# Minibinder mutations against a bacterial hemerythrin-like domain-containing protein

Target sequence: MSDPSQGLKEFFTLEHRQCDGKWAEVESAVGAGAADAVATSWSAFQSDLQKHLRMEEEVLFPAFEQATGMTEGGPTFVMRSEHEQMRGLLEQMGAAADGGEHEELIDLGDTLLMLIQQHNQKEEHMLYPMAEQALAADWTKIRERLAEY

Starting binder sequence: MSVLQQFMEIMKSAVKAKSVKDLRKLMKVAKKIEKENPEAKAQAAFVKEFLNFQIALQKKKEKEEAKKQ

All structures and outcomes below were predicted by computation, and none was checked by experiment.

## F53Y

Phe53, in binder helix 3, lay against target Phe77 and Val78. Changing it to tyrosine left the modelled interface about as good as before, and the starting design remained the parent. Tyr53 touched only Val78, suggesting that neither the hydroxyl nor the Phe77 contact mattered much.

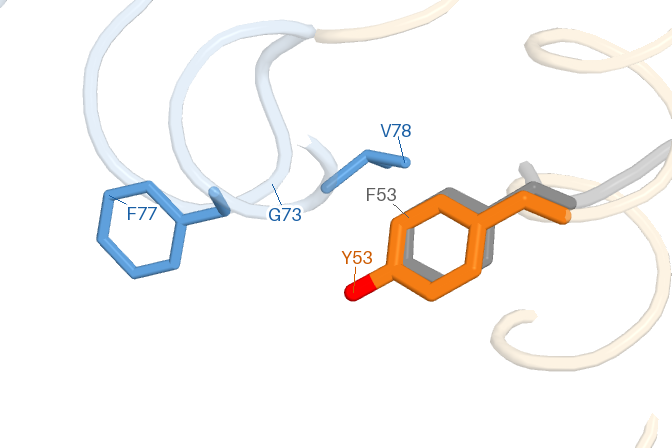
F53Y beside target Gly73, Phe77 and Val78, with the old side chain gray, the new one orange and target residues blue. Only one of the repeated predictions is pictured each time, with dashes for its possible hydrogen bonds; the text counts only contacts that most of the models share.

## L4E+K12A+Q43S

In binder helix 1, Leu4 contacted target Met126, Pro129 and Met130, and Lys12 contacted target Thr68 and Met70. Gln43, in helix 3, also met target Met126. The variant was a far poorer predicted binder and could not be placed reliably. Putting a charge on a nonpolar patch while shortening two contacting side chains may have removed too much packing.

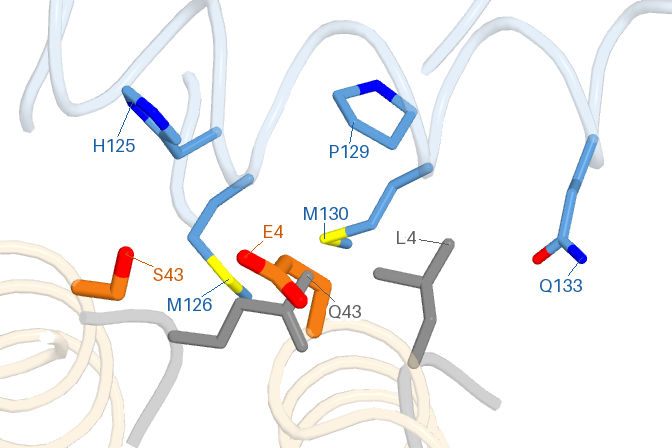
L4E and Q43S with target His125, Met126, Pro129, Met130 and Gln133.

## L4D+Q54E+L57Y

Binder Leu4 covered the target's Met126–Met130 patch, Gln54 hydrogen-bonded to the backbone of target Gly73, and Leu57 had no consistent contact. These mutations were expected to hurt severely, and no dependable pose emerged. Aspartate is ill suited to a hydrophobic surface, and glutamate lacks glutamine's hydrogen-bond donor; either could have contributed.

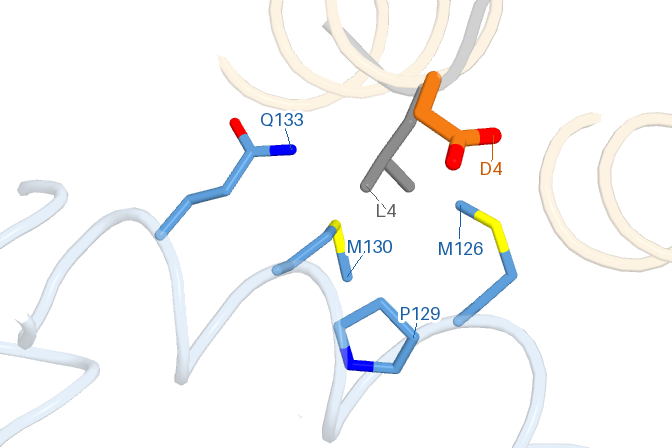
L4D, overlaid on the parent's pose, with target Met126, Pro129, Met130 and Gln133.

## F50L

Binder Phe50 rested on Gly74 and Pro75, where a target loop enters a helix. With leucine here the modelled interface improved, and this variant became the parent. Leu50 kept both contacts and added target Val78. Binder Met11, Gln43 and Phe46 also gained contacts with target Met126, His125 and Val78, respectively, so the smaller side chain may have let the helices settle more snugly.

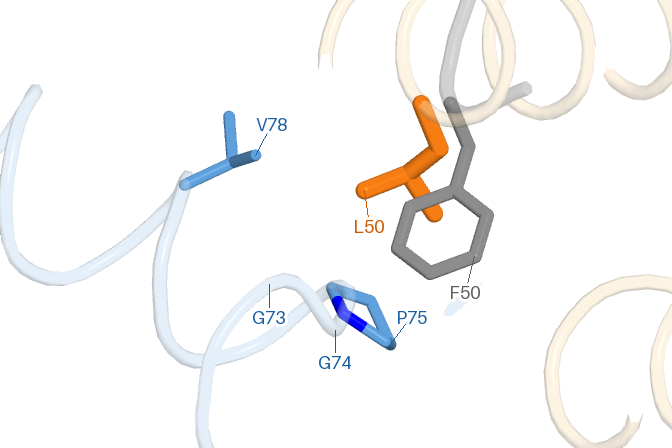
F50L with target Gly73, Gly74, Pro75 and Val78.

## M11F+A42I+L50F

Binder Met11 touched target Pro75, Met126 and Met130, Ala42 had no stable contact, and Leu50 lay on target Gly74, Pro75 and Val78. The variant was roughly level with the parent by the score and was not kept. Phe11 added target Met70, Ile42 reached target His125, and Phe50 added target Gly73. However, binder Gln43 lost its hydrogen bond to the His125 backbone, and Phe53 and Gln54 stopped packing against Gly73. Gains and losses may have cancelled.

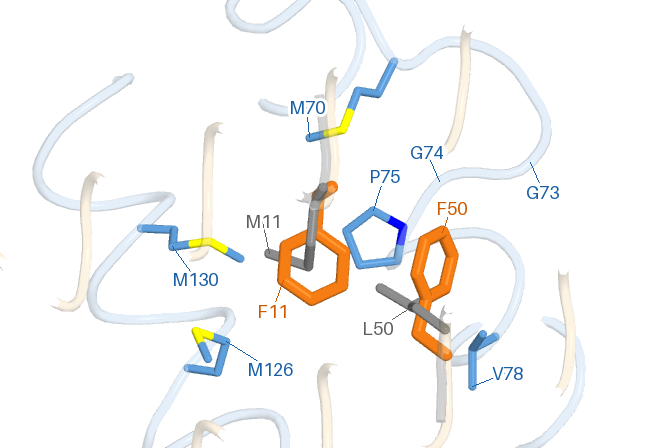
M11F and L50F with target Met70, Gly73, Gly74, Pro75, Val78, Met126 and Met130.

## F7L

Phe7, in binder helix 1, leaned on target Met126. Leucine at this position gave a poorer predicted binder and was rejected. It only grazed the methionine, probably lacking the reach and broad face of an aromatic ring.

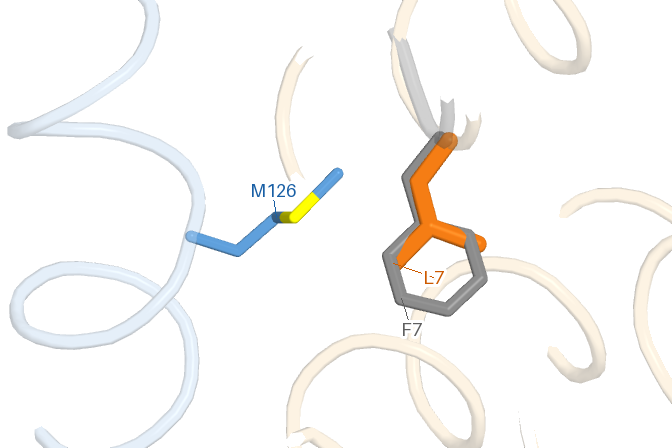
F7L beside target Met126.

## F7Y+A42I+Q54H

Binder Phe7 contacted target Met126, Ala42 made no lasting contact, and Gln54 both touched target Gly73 and hydrogen-bonded to its backbone. The combination was superior by the score and became the parent.

Tyr7 and His54 preserved their predecessors' interactions, while Ile42 newly packed against target Gln121 and His125. Binder Met8 gained target Thr68 and Val47 gained target Met126, although Leu50 lost target Pro75 and Val78, and Phe53 lost Gly73. The added surface at position 42 offered a plausible explanation, but no mutation was isolated.

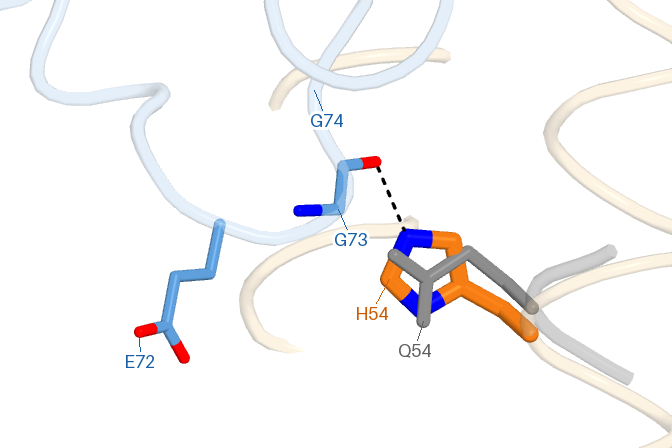
Q54H with target Glu72, Gly73 and Gly74.

## M8N+F46I+E49Q

Binder Met8 contacted target Thr68 and Met130, and Phe46 sat among target Pro75, Val78, Met79, Lys122 and Met126. Binder Glu49 formed a salt bridge with Lys122, despite lying near the like charge of target Glu82. The modelled interface deteriorated sharply, leaving no trustworthy pose, and the parent stood. Shrinking two hydrophobic side chains and neutralizing the glutamate probably removed several supports at once.

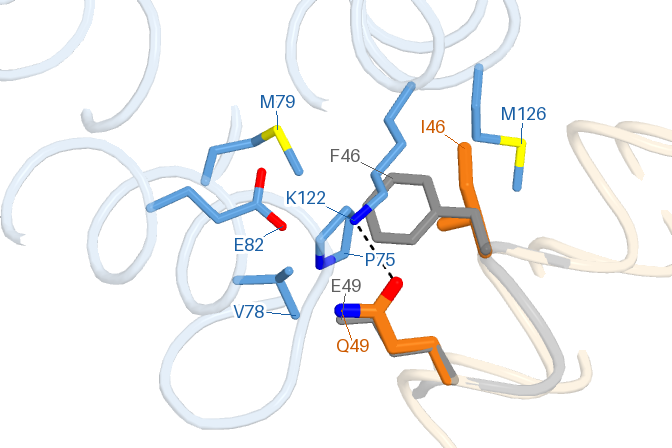
F46I and E49Q with target Pro75, Val78, Met79, Glu82, Lys122 and Met126.

## L4H+V15I+F46Y

Binder Leu4 touched target Pro129 and Met130, Val15 touched target Met70, and Phe46 occupied the site between target Pro75 and Met126. This variant was far inferior by the score. His4 traded its packing for a hydrogen bond to the backbone of target His125, and Ile15 added target Gly73 and Gly74. Tyr46 retained the ring's contacts and hydrogen-bonded to the Pro75 backbone. The new bonds may not have repaid the cost of placing polar groups in nonpolar surroundings, though the contacts alone did not explain so large a decline.

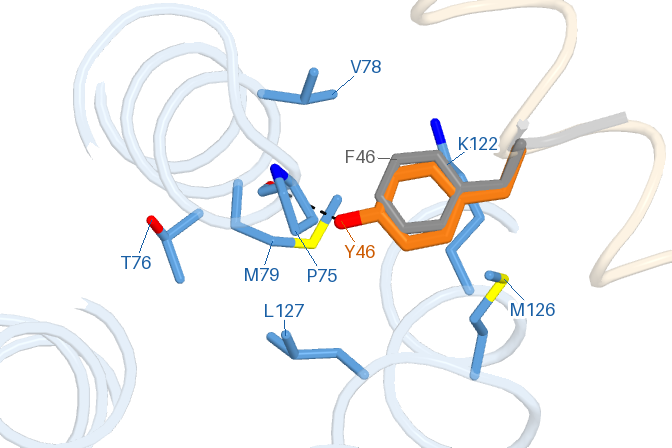
F46Y with target Pro75, Thr76, Val78, Met79, Lys122, Met126 and Leu127.

## M8F+V15Y+L50N

In the parent, binder Met8 met target Thr68 and Met130, Val15 met target Met70, and Leu50 met target Gly74. Replacing all three was expected to hurt greatly. Phe8 added Met70 and Tyr15 hydrogen-bonded to the backbone of target Thr71, Glu72 and Gly74, but Asn50 only brushed the target. Binder Leu4 lost Met130, Met11 lost target Met126, and His54 lost its bond to target Gly73. The two larger rings may have displaced the binder, or asparagine may have been too polar for its site.

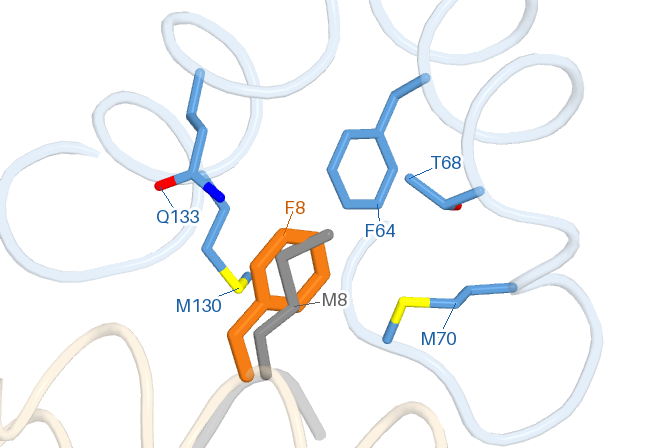
M8F with target Phe64, Thr68, Met70, Met130 and Gln133.

## L4Q+E49L+L50M

Binder Leu4 lay on target Pro129 and Met130, Glu49 paired with target Lys122, and Leu50 rested on target Gly74. The result was a much poorer predicted binder with no reliable placement. Losing the salt bridge and making position 4 polar were both plausible causes; the effect of Met50 could not be separated.

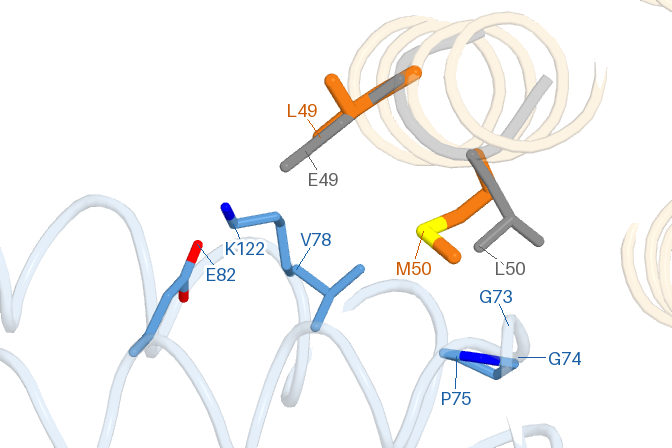
E49L and L50M with target Gly73, Gly74, Pro75, Val78, Glu82 and Lys122.

## M8Q+V15A+E49Y

Binder Met8 spanned target Thr68 and Met130, Val15 contacted target Met70, and Glu49 engaged target Lys122. With these mutations the modelled interface deteriorated markedly. Gln8 kept only Met130, Ala15 had no regular contact, and Tyr49 lay against target Val78 without the salt bridge. That new packing apparently could not offset the losses on both helices.

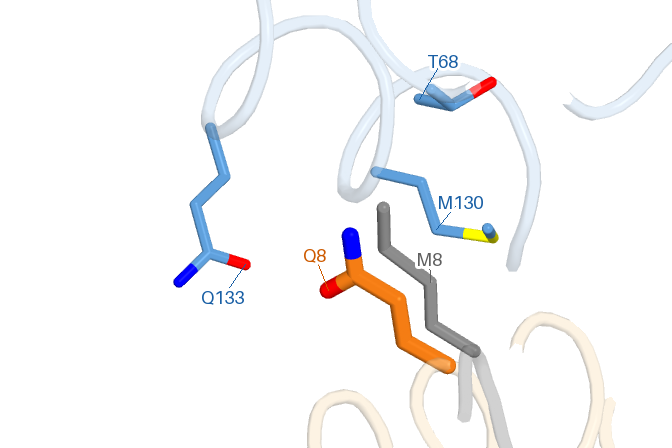
M8Q with target Thr68, Met130 and Gln133.

## E49V

This mutation altered only binder Glu49, which lay near target Glu82 and paired with target Lys122. The variant was greatly inferior by the score. Val49 made no persistent contact, and packing gained by binder Leu4 and Leu50 did not compensate. The salt bridge therefore seemed to outweigh any repulsion from Glu82, although valine's low helix propensity may also have counted.

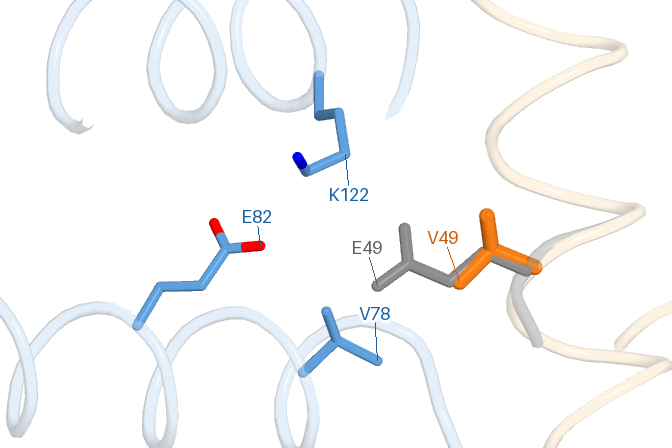
E49V with target Val78, Glu82 and Lys122.

## M8K+I42Q+F46I

Binder Met8 packed against target Thr68 and Met130, Ile42 against target Gln121 and His125, and Phe46 against the cluster around target Met79. These substitutions were expected to hurt badly, and the binder's position became uncertain. Two nonpolar contacts had turned charged or polar and an aromatic ring was gone, probably weakening the packing of both helices.

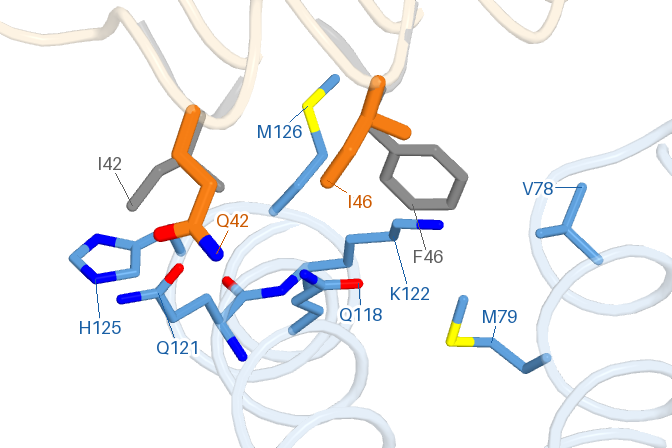
F46I and I42Q, overlaid on the parent's pose, with target Val78, Met79, Gln118, Gln121, Lys122, His125 and Met126.

## F46D

Binder Phe46 bridged two target helices, touching Pro75, Val78 and Met79 on one and Lys122 and Met126 on the other. Aspartate here produced a far poorer predicted binder. Asp46 kept only Lys122 and Met126, with no salt bridge to the lysine. Binder Tyr7 also lost Met126, and Met8 lost target Thr68. A short, charged side chain presumably left this largely hydrophobic site unfilled.

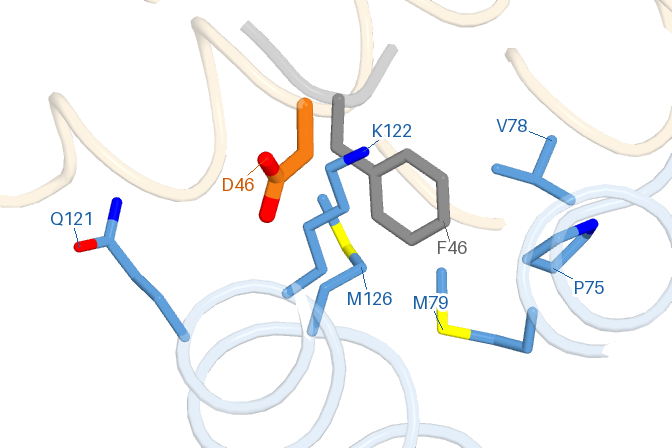
F46D with target Pro75, Val78, Met79, Gln121, Lys122 and Met126.

## L4Q+F46M+L50K

Binder Leu4 contacted target Pro129 and Met130, Phe46 bridged the two target helices, and Leu50 contacted target Gly74. The modelled interface deteriorated severely, and no credible pose was found. Glutamine and lysine likely suited their nonpolar sites poorly, so this variant did not show whether methionine alone could replace Phe46.

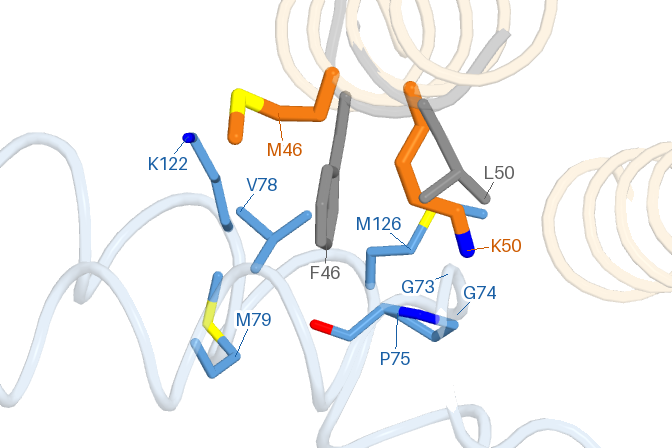
F46M and L50K, overlaid on the parent's pose, with target Gly73, Gly74, Pro75, Val78, Met79, Lys122 and Met126.

## Q5D+M11F+F53I

Binder Gln5 only skimmed target Gln133, Met11 contacted target Met70, Pro75, Met126 and Met130, and Phe53 touched target Phe77. The variant was a better predicted binder and became the parent.

Asp5 hydrogen-bonded to Gln133, Phe11 kept the methionine's partners, and Ile53 made only glancing contact with target Phe77 and Val78. Binder Met8 gained target Phe64, and Val15 gained target Gly73. The new bond and a rigid ring among the target's methionines may both have helped, but their shares were unresolved.

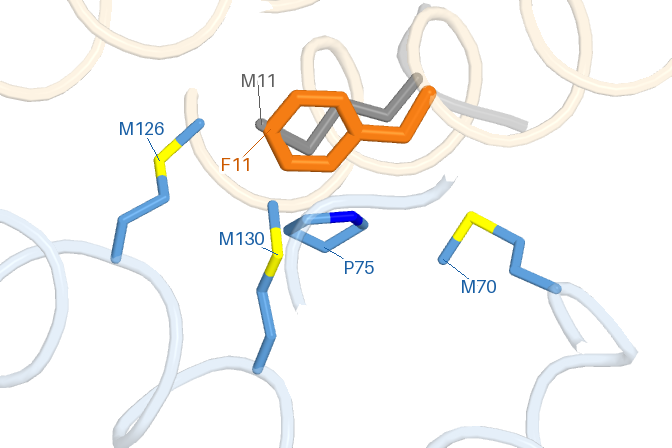
M11F with target Met70, Pro75, Met126 and Met130.

## K12A

Binder Lys12 lay along target Thr68 and Met70. Shortening it to alanine was expected to hurt, and the parent was retained. Ala12 scarcely reached Met70, binder Met8 lost target Phe64 and Thr68, and Val15 lost target Gly73. The lysine's long aliphatic segment probably helped seat helix 1.

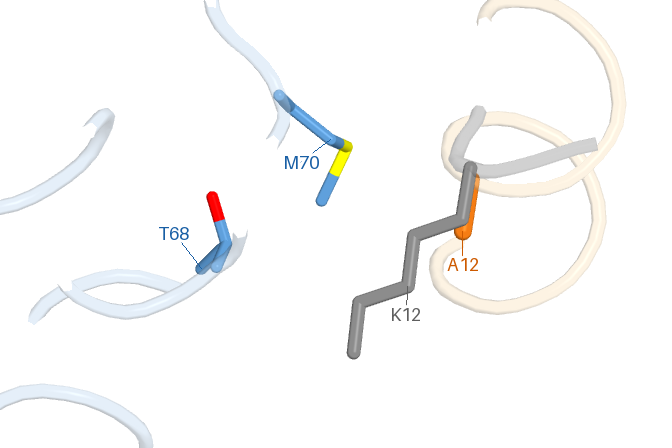
K12A with target Thr68 and Met70.

## Final design and target preferences

The best design carried Q5D+F7Y+M11F+A42I+F50L+F53I+Q54H. It was a far better predicted binder than the start, with a confidently modelled interface.

Final binder sequence: MSVLDQYMEIFKSAVKAKSVKDLRKLMKVAKKIEKENPEAKIQAAFVKELLNIHIALQKKKEKEEAKKQ

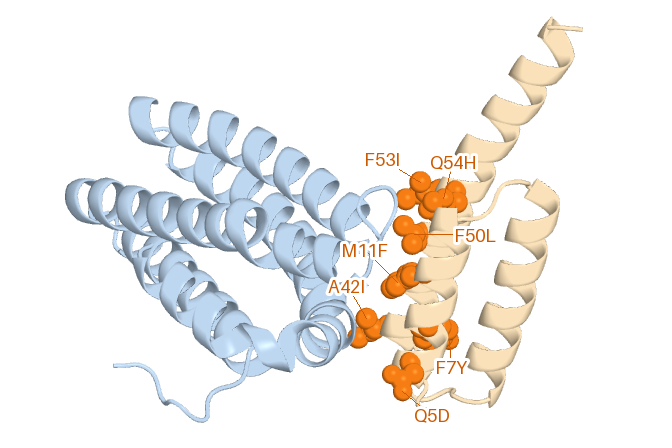
The final complex, with the target pale blue, the binder pale orange and side chains differing from the start shown as orange spheres.

The predictions favored hydrophobic coverage of the target's methionine-rich surface by binder helices 1 and 3. Single mutations supported phenylalanine at 46 between the target helices, glutamate at 49 opposite target Lys122, an aromatic ring at 7 against target Met126, a long side chain at 12 along target Thr68 and Met70, and leucine over phenylalanine at 50 beside target Gly74.

Combined mutations gave less certain support for nonpolar binder residues at 4, 8 and 11 around target Met130, at 15 against Met70, and at 42 against Gln121 and His125. The favored design also placed hydrogen-bonding groups at binder positions 5, 43 and 54, facing target Gln133 and the backbones of His125 and Gly73. Position 53 appeared tolerant.

The predictions argued against removing the salt bridge, trimming positions 7 or 12, or introducing polar or charged side chains at 4, 8, 46 or 50, even in variants that gained hydrogen bonds.